# Minibinder substitutions against a PqqD family protein

The target was a bacterial PqqD family protein.

Target sequence: MNKRYKGEEKMINMYGIVPRPCVLSETDSDGKIVLLKPKFKSAFTLKFLAPLSRHKDYKIHLDEVGSAIWKRIDGKMNTGKIAEEISREFGDNVDPVFERVGTFIQQLKYAKLIEY

Starting binder sequence: ELELIEEVSIEADIEVNEETVDAMFGAADELGLDEVHIKSAGPNKIIFIFENVDDPELLRQLIFIIENGRIVRIKQRVLRRLPQ

Structure prediction before any mutation:
């Protein structure tokens, strides 16, 4: 398969993916999203190590586009629809929008910030 | 008179997979870095930005851990304010 065909397959699969958040978030003074990723994930680590830690969370600052994507991650909207809405909001600045949104969503999943 | 201020940030351009994402957060954890910025830079490119990494030894350790954590590319950016 060539790269173009794989890009089309990835885009089709995005309509079947409905992400939901796994972490708390807050909004900074500029309206951008800050994710609060716990440093300790196991029940043991959370119980015994987290209370001793000086810093319990990573703060993950999303840019304007990432923040707009995050705001649409609600366990109801599929990733293909998210990409369509991001394209409408940001226009050519986010092209190729399906690949960029899909890659960003995969990164969030690998970082365990969302699930699907 | 404005002083020349060197502000250093590391921009890691990574291939998106579970191992590279884990390596980035692992590096941050080992070095006590608890804030990161994430930008989408292209169809298969995510940029991680670590700010306030102005200690030369911390910077060298971060680069070493990221490169040994299977991150293929690092771009260091130095931000300076020039005198007016």
């Amino acid at each position: 398969m060539n790269k173009r065909y794989k890009g089309e397959e990835k885009m089709i699969n995005m309509y079947g993916i409905v992400p939901r958040p796994c972490v708390l978030s807050e909004t900074d003074s500029d309206g951008k999203i800050v994710l609060l990723k716990p440093k300790f994930k196991s029940a043991f680590t959370l119980k015994f190590l987290a209370p001793l830690s000086r810093h319990k969370d990573y703060k993950i600052h999303l840019d304007e586009v990432g923040s707009a994507i995050w705001k649409r991650i609600d366990g109801k909207m599929n990733t293909g629809k998210i990409a369509e809405e991001i394209s409408r909001e940001f226009g050519d600045n986010v092209d190729p929008v399906f690949e960029r949104v899909g890659t960003f969503i995969q990164q969030l999943k690998y970082a365990k910030l969302i699930e699907y | 008179e404005l002083e020349l201020i060197e502000e250093v940030s590391i921009e890691a351009d990574i291939e998106v997979n579970e191992e590279t994402v884990d390596a980035m957060f692992g590096a941050a954890d080992e070095l006590g870095l608890d804030e990161v910025h994430i930008k989408s830079a292209g169809p298969n490119k995510i940029i991680f930005i670590f700010e306030n990494v102005d200690d030369p030894e911390l910077l060298r350790q971060l680069i070493f851990i990221i490169e040994n954590g299977r991150i293929v590319r690092i771009k260091q950016r130095v931000l300076r304010r020039l005198p007016q």

All structures here were predicted, and every verdict on binding was computed from them rather than measured.

## Round 1: F25Y and E35A

F25Y with E35A was compared with the starting binder, and the predicted advantage went to the starting binder, which remained the working design. In the binder's first helix, F25 had rested against target K37, Y58, I60 and A111, with a backbone hydrogen bond to Y58. On its second strand, E35 had lain against target K59 and hydrogen-bonded to target H61. The variant could not be placed reliably on the target, and the loss could not be assigned to either substitution alone.

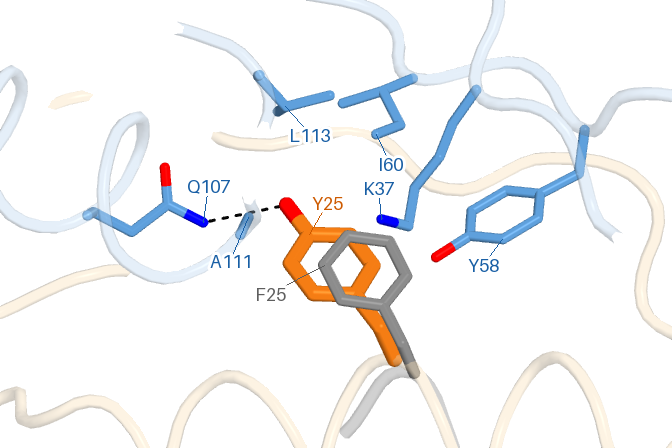
F25Y, with the old side chain in gray, the new one in orange, and target K37, Y58, I60, Q107, A111 and L113 in blue. Throughout, dashed lines are the polar contacts of just the one model drawn; the text follows the consensus of the predictions, so the two can differ.

## Round 2: E18K

The binder was altered by E18K, and its predicted grip on the target tightened. E18, in the first helix, had touched target Y110 and formed a salt bridge with target K112. Lysine kept only the Y110 contact, so that bridge appeared dispensable. Elsewhere, binder I38 and S40 gained backbone hydrogen bonds to target D63, which may have secured the end of the second strand. E18K was carried forward.

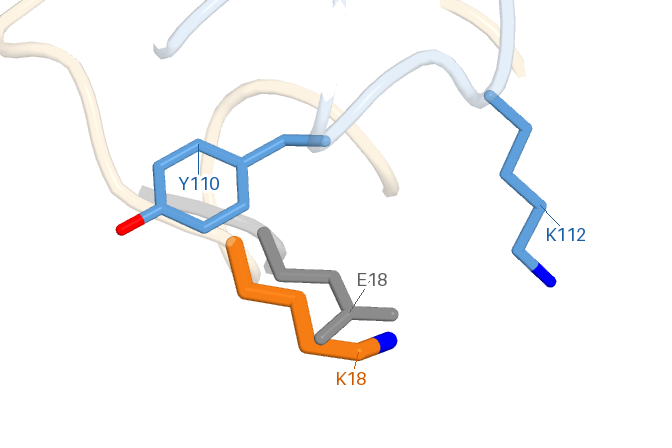
E18K beside target Y110 and K112.

## Round 3: F25M and V36I

With F25M and V36I, the interface was predicted to be worse than the working design's. Binder F25 had contacted target I60 and A111, whereas methionine reached only target K37. On the second strand, I36 kept the backbone hydrogen bonds to target K59 and H61 but lost valine's contact with I60. Binder D34 gained a hydrogen bond to target H55. Poorer hydrophobic packing around target I60 was a plausible cause, though either substitution could have contributed.

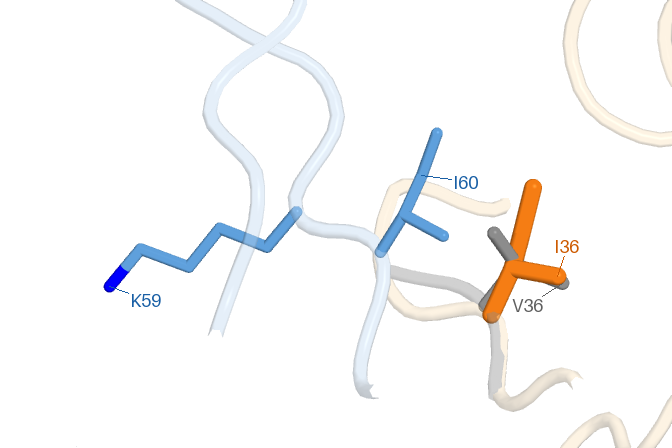
V36I beside target K59 and I60.

## Round 4: F25L

F25L was set against the working design, which held a large advantage in predicted binding. Leucine kept the contact with target A111 and exchanged I60 for Y58, to which it also made a backbone hydrogen bond. Binder S40 lost its bond to target D63, and binder F48 its contact with target Q107. A smaller, branched side chain may have seated the helix differently, with effects across the interface.

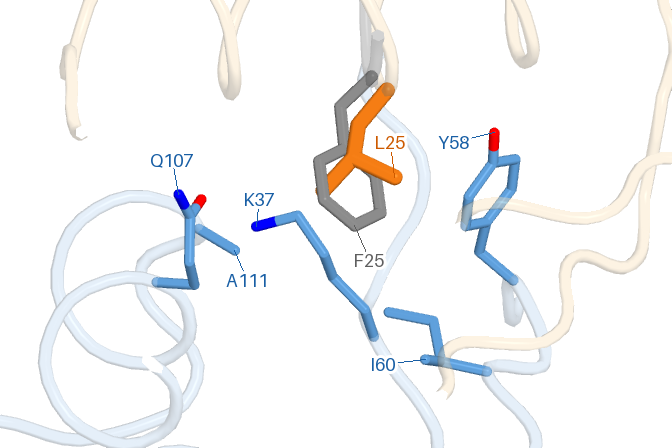
F25L among target K37, Y58, I60, Q107 and A111.

## Round 5: F25M

F25M was made alone, and the binder's modelled grip loosened. As in round 3, methionine touched target K37 in place of I60 and A111, so V36I was not needed to produce a loss. Methionine is hydrophobic, but its flexible chain probably made a poor replacement for the broad, rigid face of a ring.

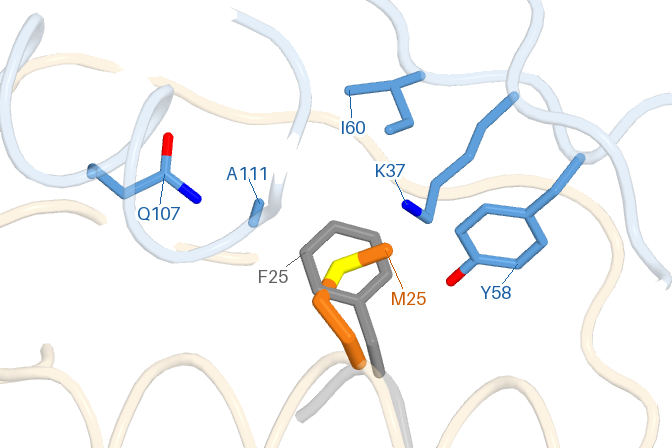
F25M among target K37, Y58, I60, Q107 and A111.

## Round 6: K18E and A27L

With K18E and A27L, the predicted interface was far better than the working design's. The restored E18 still leaned on target Y110, and position 27, also in the first helix, had no lasting target contact as either alanine or leucine. Binder D22 gained a salt bridge with target K112, while binder F25 left target A111 and gained packing and a backbone hydrogen bond with target Y58. Binder V16 lost contact with target T103 and Q107.

This variant became the working design. It differed from the starting binder only by A27L, so its gain over the start could be credited to leucine. The effect was presumably indirect, perhaps through the way the helix sat against the rest of the binder.

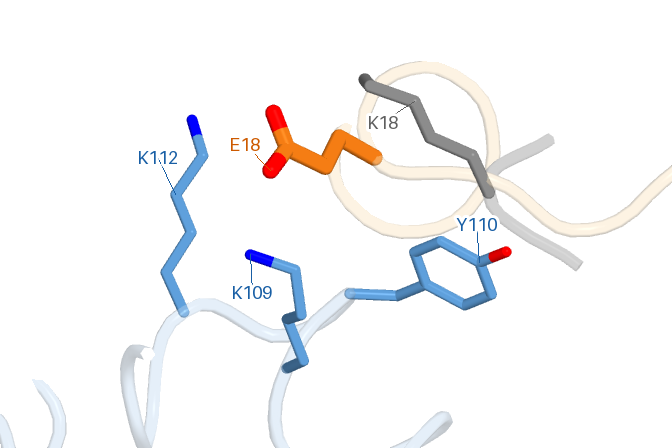
K18E near target K109, Y110 and K112.

## Round 7: F25M

F25M was compared with the new working design, and predicted binding strongly favored the working design. Binder F25 had contacted target K37, Y58 and I60, but methionine touched only Y58 and lacked the backbone hydrogen bond. Binder V16, E18 and V21 also stopped packing against target Y110. New contacts with that tyrosine, from binder E15 and the E18 backbone, apparently did not compensate.

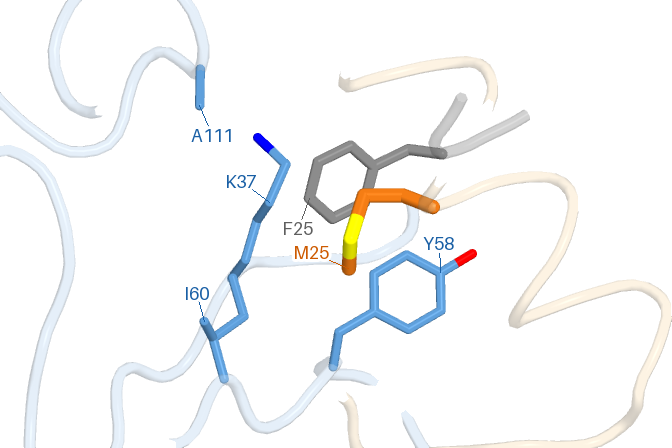
F25M beside target K37, Y58, I60 and A111.

## Round 8: F25Y and N44H

The binder was altered by F25Y and N44H, and its predicted grip stayed about the same. Tyrosine kept the contacts with target K37 and Y58 but lost I60 and the backbone hydrogen bond. In the loop after the second strand, binder N44 had hydrogen-bonded to target E99 and T103, whereas histidine bonded to and lay against E99 alone. Binder S40 gained a backbone hydrogen bond to target R100. Keeping an aromatic ring may have made the change at 25 tolerable, or the substitutions may have offset each other. Neither was kept.

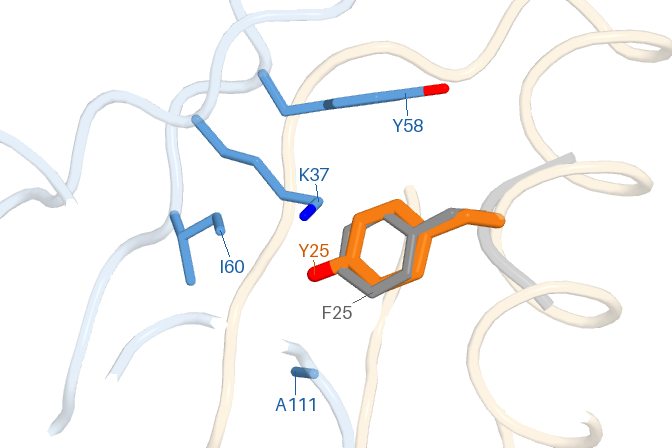
F25Y beside target K37, Y58, I60 and A111.

## Round 9: S40K

The interface computed for S40K was far worse than the working design's. Binder S40, late in the second strand, had made a backbone hydrogen bond to target D63. The variant had no dependable binding pose, so its contacts could not be read. A long, positive side chain may have been crowded here or repelled by nearby target R100.

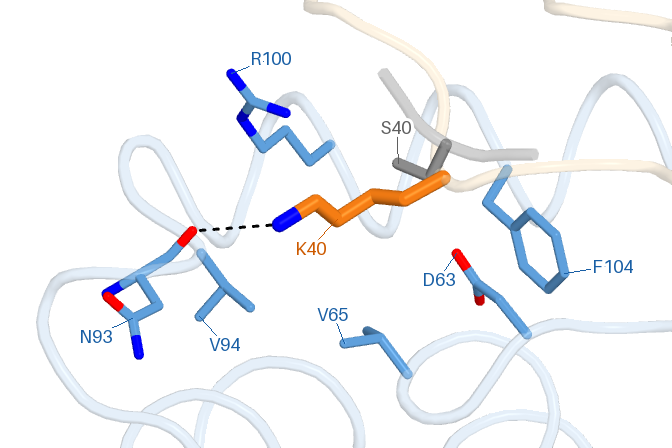
S40K with target D63, V65, R100 and F104 among the surrounding residues.

## Round 10: E35S

Between E35S and the working design, the predicted advantage lay heavily with the working design. Binder E35 had both packed against and hydrogen-bonded to target H61, while serine only touched target K59. Along the same strand, binder V36 and I38 lost contact with target Y58 and L62, respectively. Serine was probably too short to reach the histidine, and it also removed a negative charge from a lysine-rich patch of the target.

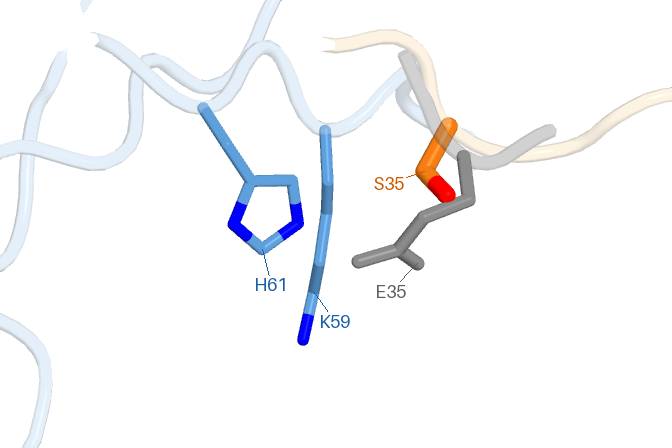
E35S beside target K59 and H61.

## Round 11: H37Y and F48L

H37Y and F48L were introduced together, leaving the expected grip much as it was. On the second strand, tyrosine rested against target H61 as histidine had. On the third, position 48 only grazed target Q107 with either side chain. Binder I38 gained contact with target F104 and binder S40 gained hydrogen bonds to target R100, while binder N44 lost its bond to target T103. Both replacements seemed to preserve their predecessors' roles, and the working design was unchanged.

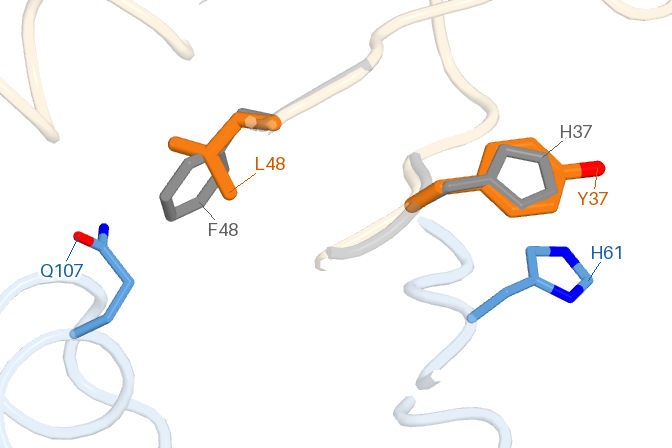
H37Y and F48L with target H61 and Q107.

## Round 12: P56E

For P56E, the interface was predicted to be much poorer than the working design's. Neither residue at this binder loop position held a steady contact with the target, so direct contacts did not explain the result. Farther away, salt bridges were lost between binder D22 and target K112 and between binder D29 and target K39, as was binder E35's packing against target H61. Proline restricts the backbone and may have helped hold the binder's shape.

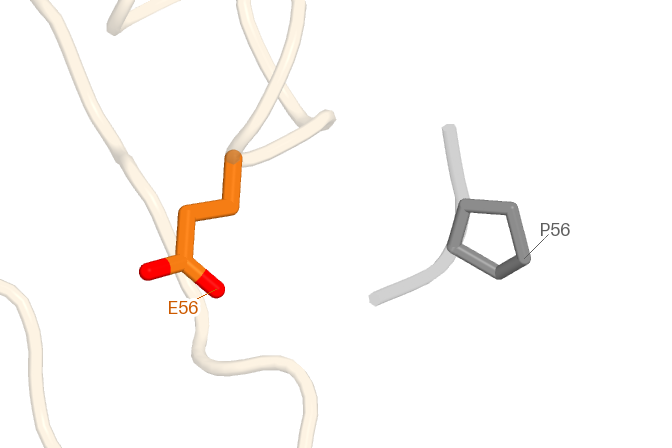
P56E, with the old binder overlaid on the new pose and no target residue near enough to draw.

## Round 13: F25L

F25L was weighed against the working design, which came out far ahead in predicted binding. Leucine still touched target K37, Y58 and I60, but the backbone hydrogen bond to Y58 disappeared, along with binder V36's contact with that residue. Leucine had made that bond in round 4 and still fared badly, so the missing ring was the more consistent explanation.

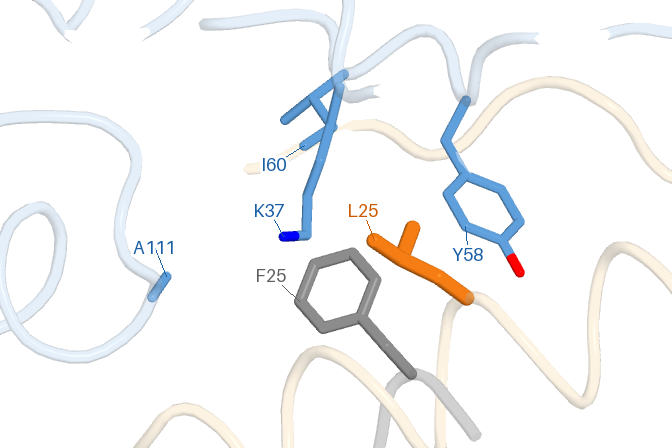
F25L beside target K37, Y58, I60 and A111.

## Round 14: E35Y

The binder received E35Y, and its modelled grip loosened sharply. Glutamate had hydrogen-bonded to and packed against target H61, whereas the tyrosine variant yielded no trustworthy placement. With both a small and a bulky neutral residue faring badly, the position appeared to favor glutamate's combination of reach and charge.

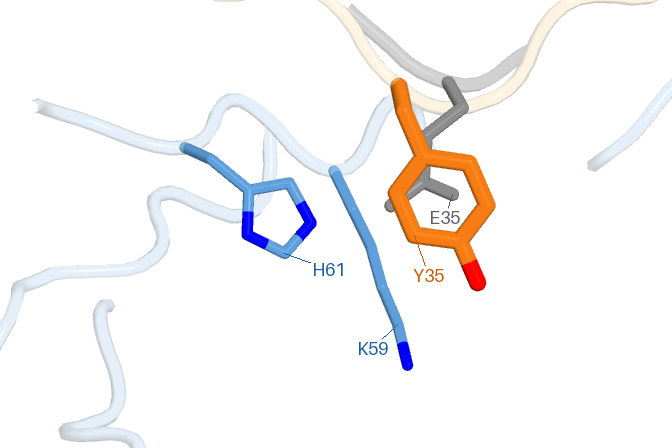
E35Y beside target K59 and H61.

## Round 15: I66T

With I66T, the computed interface fell far below the working design's. Binder I66, on the fourth strand, had only brushed target Q107, and threonine made no lasting contact. That change seemed too small to explain the result. As in round 12, binder D22 and D29 lost their salt bridges to the target, suggesting that a smaller, polar residue had disturbed the fold supporting the first helix.

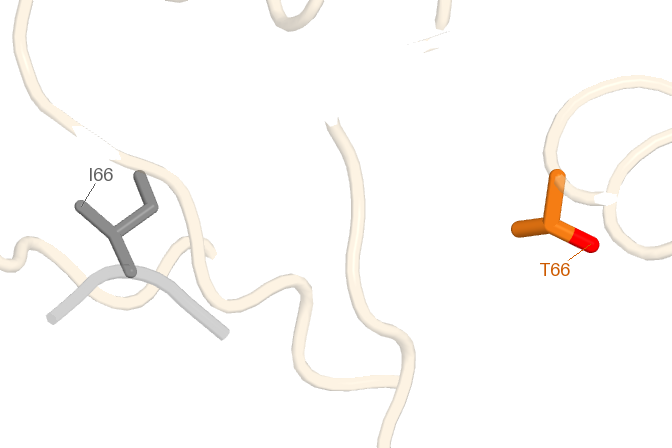
I66T, with the old binder overlaid on the new pose and no target residue within drawing range.

## Round 16: D34E and A41N

D34E with A41N was compared with the working design, which kept a wide predicted lead. Early in the second strand, binder D34 had formed a salt bridge with target K39 and a backbone hydrogen bond with target K59. The longer glutamate kept only the backbone bond, and binder D29 also lost its bridge to target K39. At the strand's other end, position 41 remained in marginal contact with target R100. Disrupted charge pairing was a plausible cause, but a contribution from A41N could not be excluded.

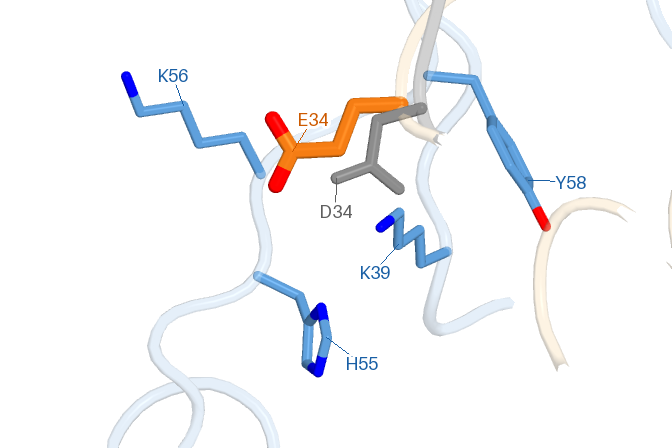
D34E near target K39, H55, K56 and Y58.

## Round 17: E18R and E35H

The binder was altered by E18R and E35H, and its predicted grip became much weaker. Arginine kept the contact with target Y110 but brought a positive charge close to target K112, which lost its salt bridge with binder D22. Histidine at 35 still hydrogen-bonded to target H61, although its packing shifted to target K59. Repulsion at 18 and the loss of an acid at 35 were both possible causes. Since lysine at 18 had helped in round 2, positive charge there was not a sufficient explanation.

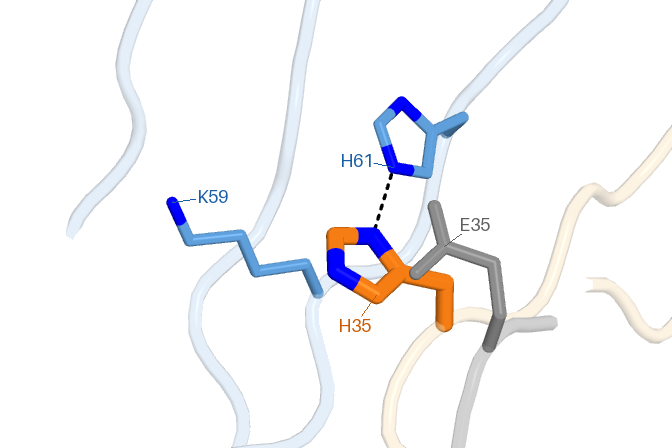
E35H beside target K59 and H61.

## Round 18: V16I and D22N

For V16I with D22N, the interface was expected to be far worse than the working design's. In the loop before the first helix, isoleucine kept valine's contact with target Y110 and added target T103. Within the helix, neutral N22 lost the salt bridge with target K112 and only skimmed target Y110 and A111. Binder D29 also lost its bridge to target K39. The lost charge pairs may have outweighed the added packing, although neither substitution was tested alone.

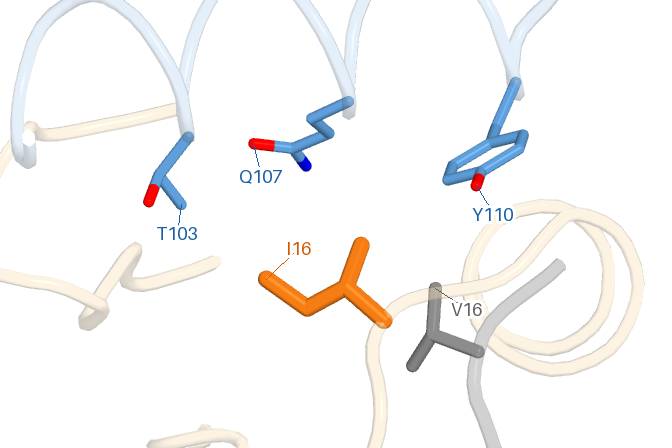
V16I near target T103, Q107 and Y110.

## Round 19: G42Q

G42Q was set against the working design, and predicted binding favored the working design by a large margin. At the end of the binder's second strand, glycine had scarcely touched target R100, and glutamine added only a glancing contact with target T103. Binder D22 and D29 again lost their salt bridges. The local contacts explained little, but glycine may have allowed a backbone bend into the next loop that glutamine could not readily adopt.

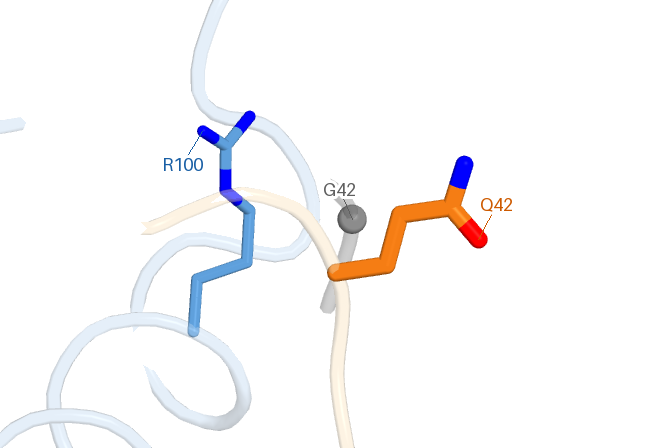
G42Q beside target R100.

## The final design

The best design overall came from round 6. It carried A27L as its only net substitution, had a confidently modelled interface, and was predicted to bind far better than the starting binder.

Final binder sequence: ELELIEEVSIEADIEVNEETVDAMFGLADELGLDEVHIKSAGPNKIIFIFENVDDPELLRQLIFIIENGRIVRIKQRVLRRLPQ

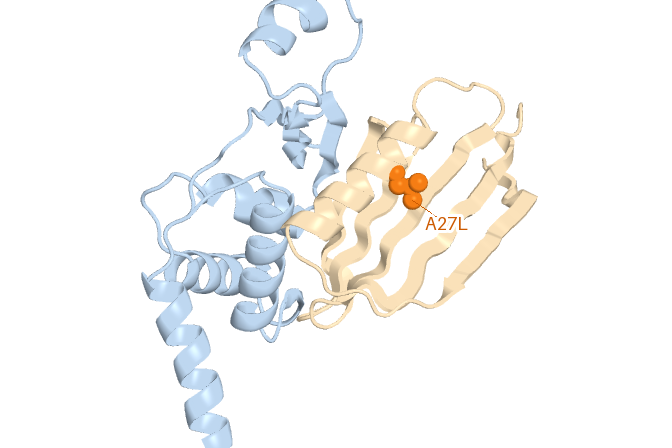
The whole final complex, with the target in pale blue, the binder in pale orange and the A27L side chain as orange spheres.

## What the target wanted from a binder

The predictions favored a binder strand paired with the target's own, through backbone hydrogen bonds from binder D34, V36 and I38 to target K59 and H61. Hydrophobic V36 and I38 covered target I60, and E35 engaged target H61, where serine or tyrosine in its place was costly. Position 37 accepted either histidine or tyrosine. Farther along, binder S40 bonded to target D63, polar N44 to target E99 and T103, and hydrophobic I46 lay against target T103, F104 and Q107.

On the first helix, the predictions favored phenylalanine at 25, against target K37, Y58 and I60. Leucine and methionine lost each time, and tyrosine at best tied as part of a pair. Binder V16, E18 and V21 gathered around target Y110. Acidic residues met the target's lysines, with binder D22 facing K112 and binder D29 and D34 facing K39, although D22 and D34 were changed only alongside other residues.

The models also argued against lysine at binder position 40 and against treating residues with little target contact as free to change. They favored keeping glycine at 42, proline at 56 and isoleucine at 66, and the one lasting gain in predicted binding came from leucine at 27, which had no steady contact with the target.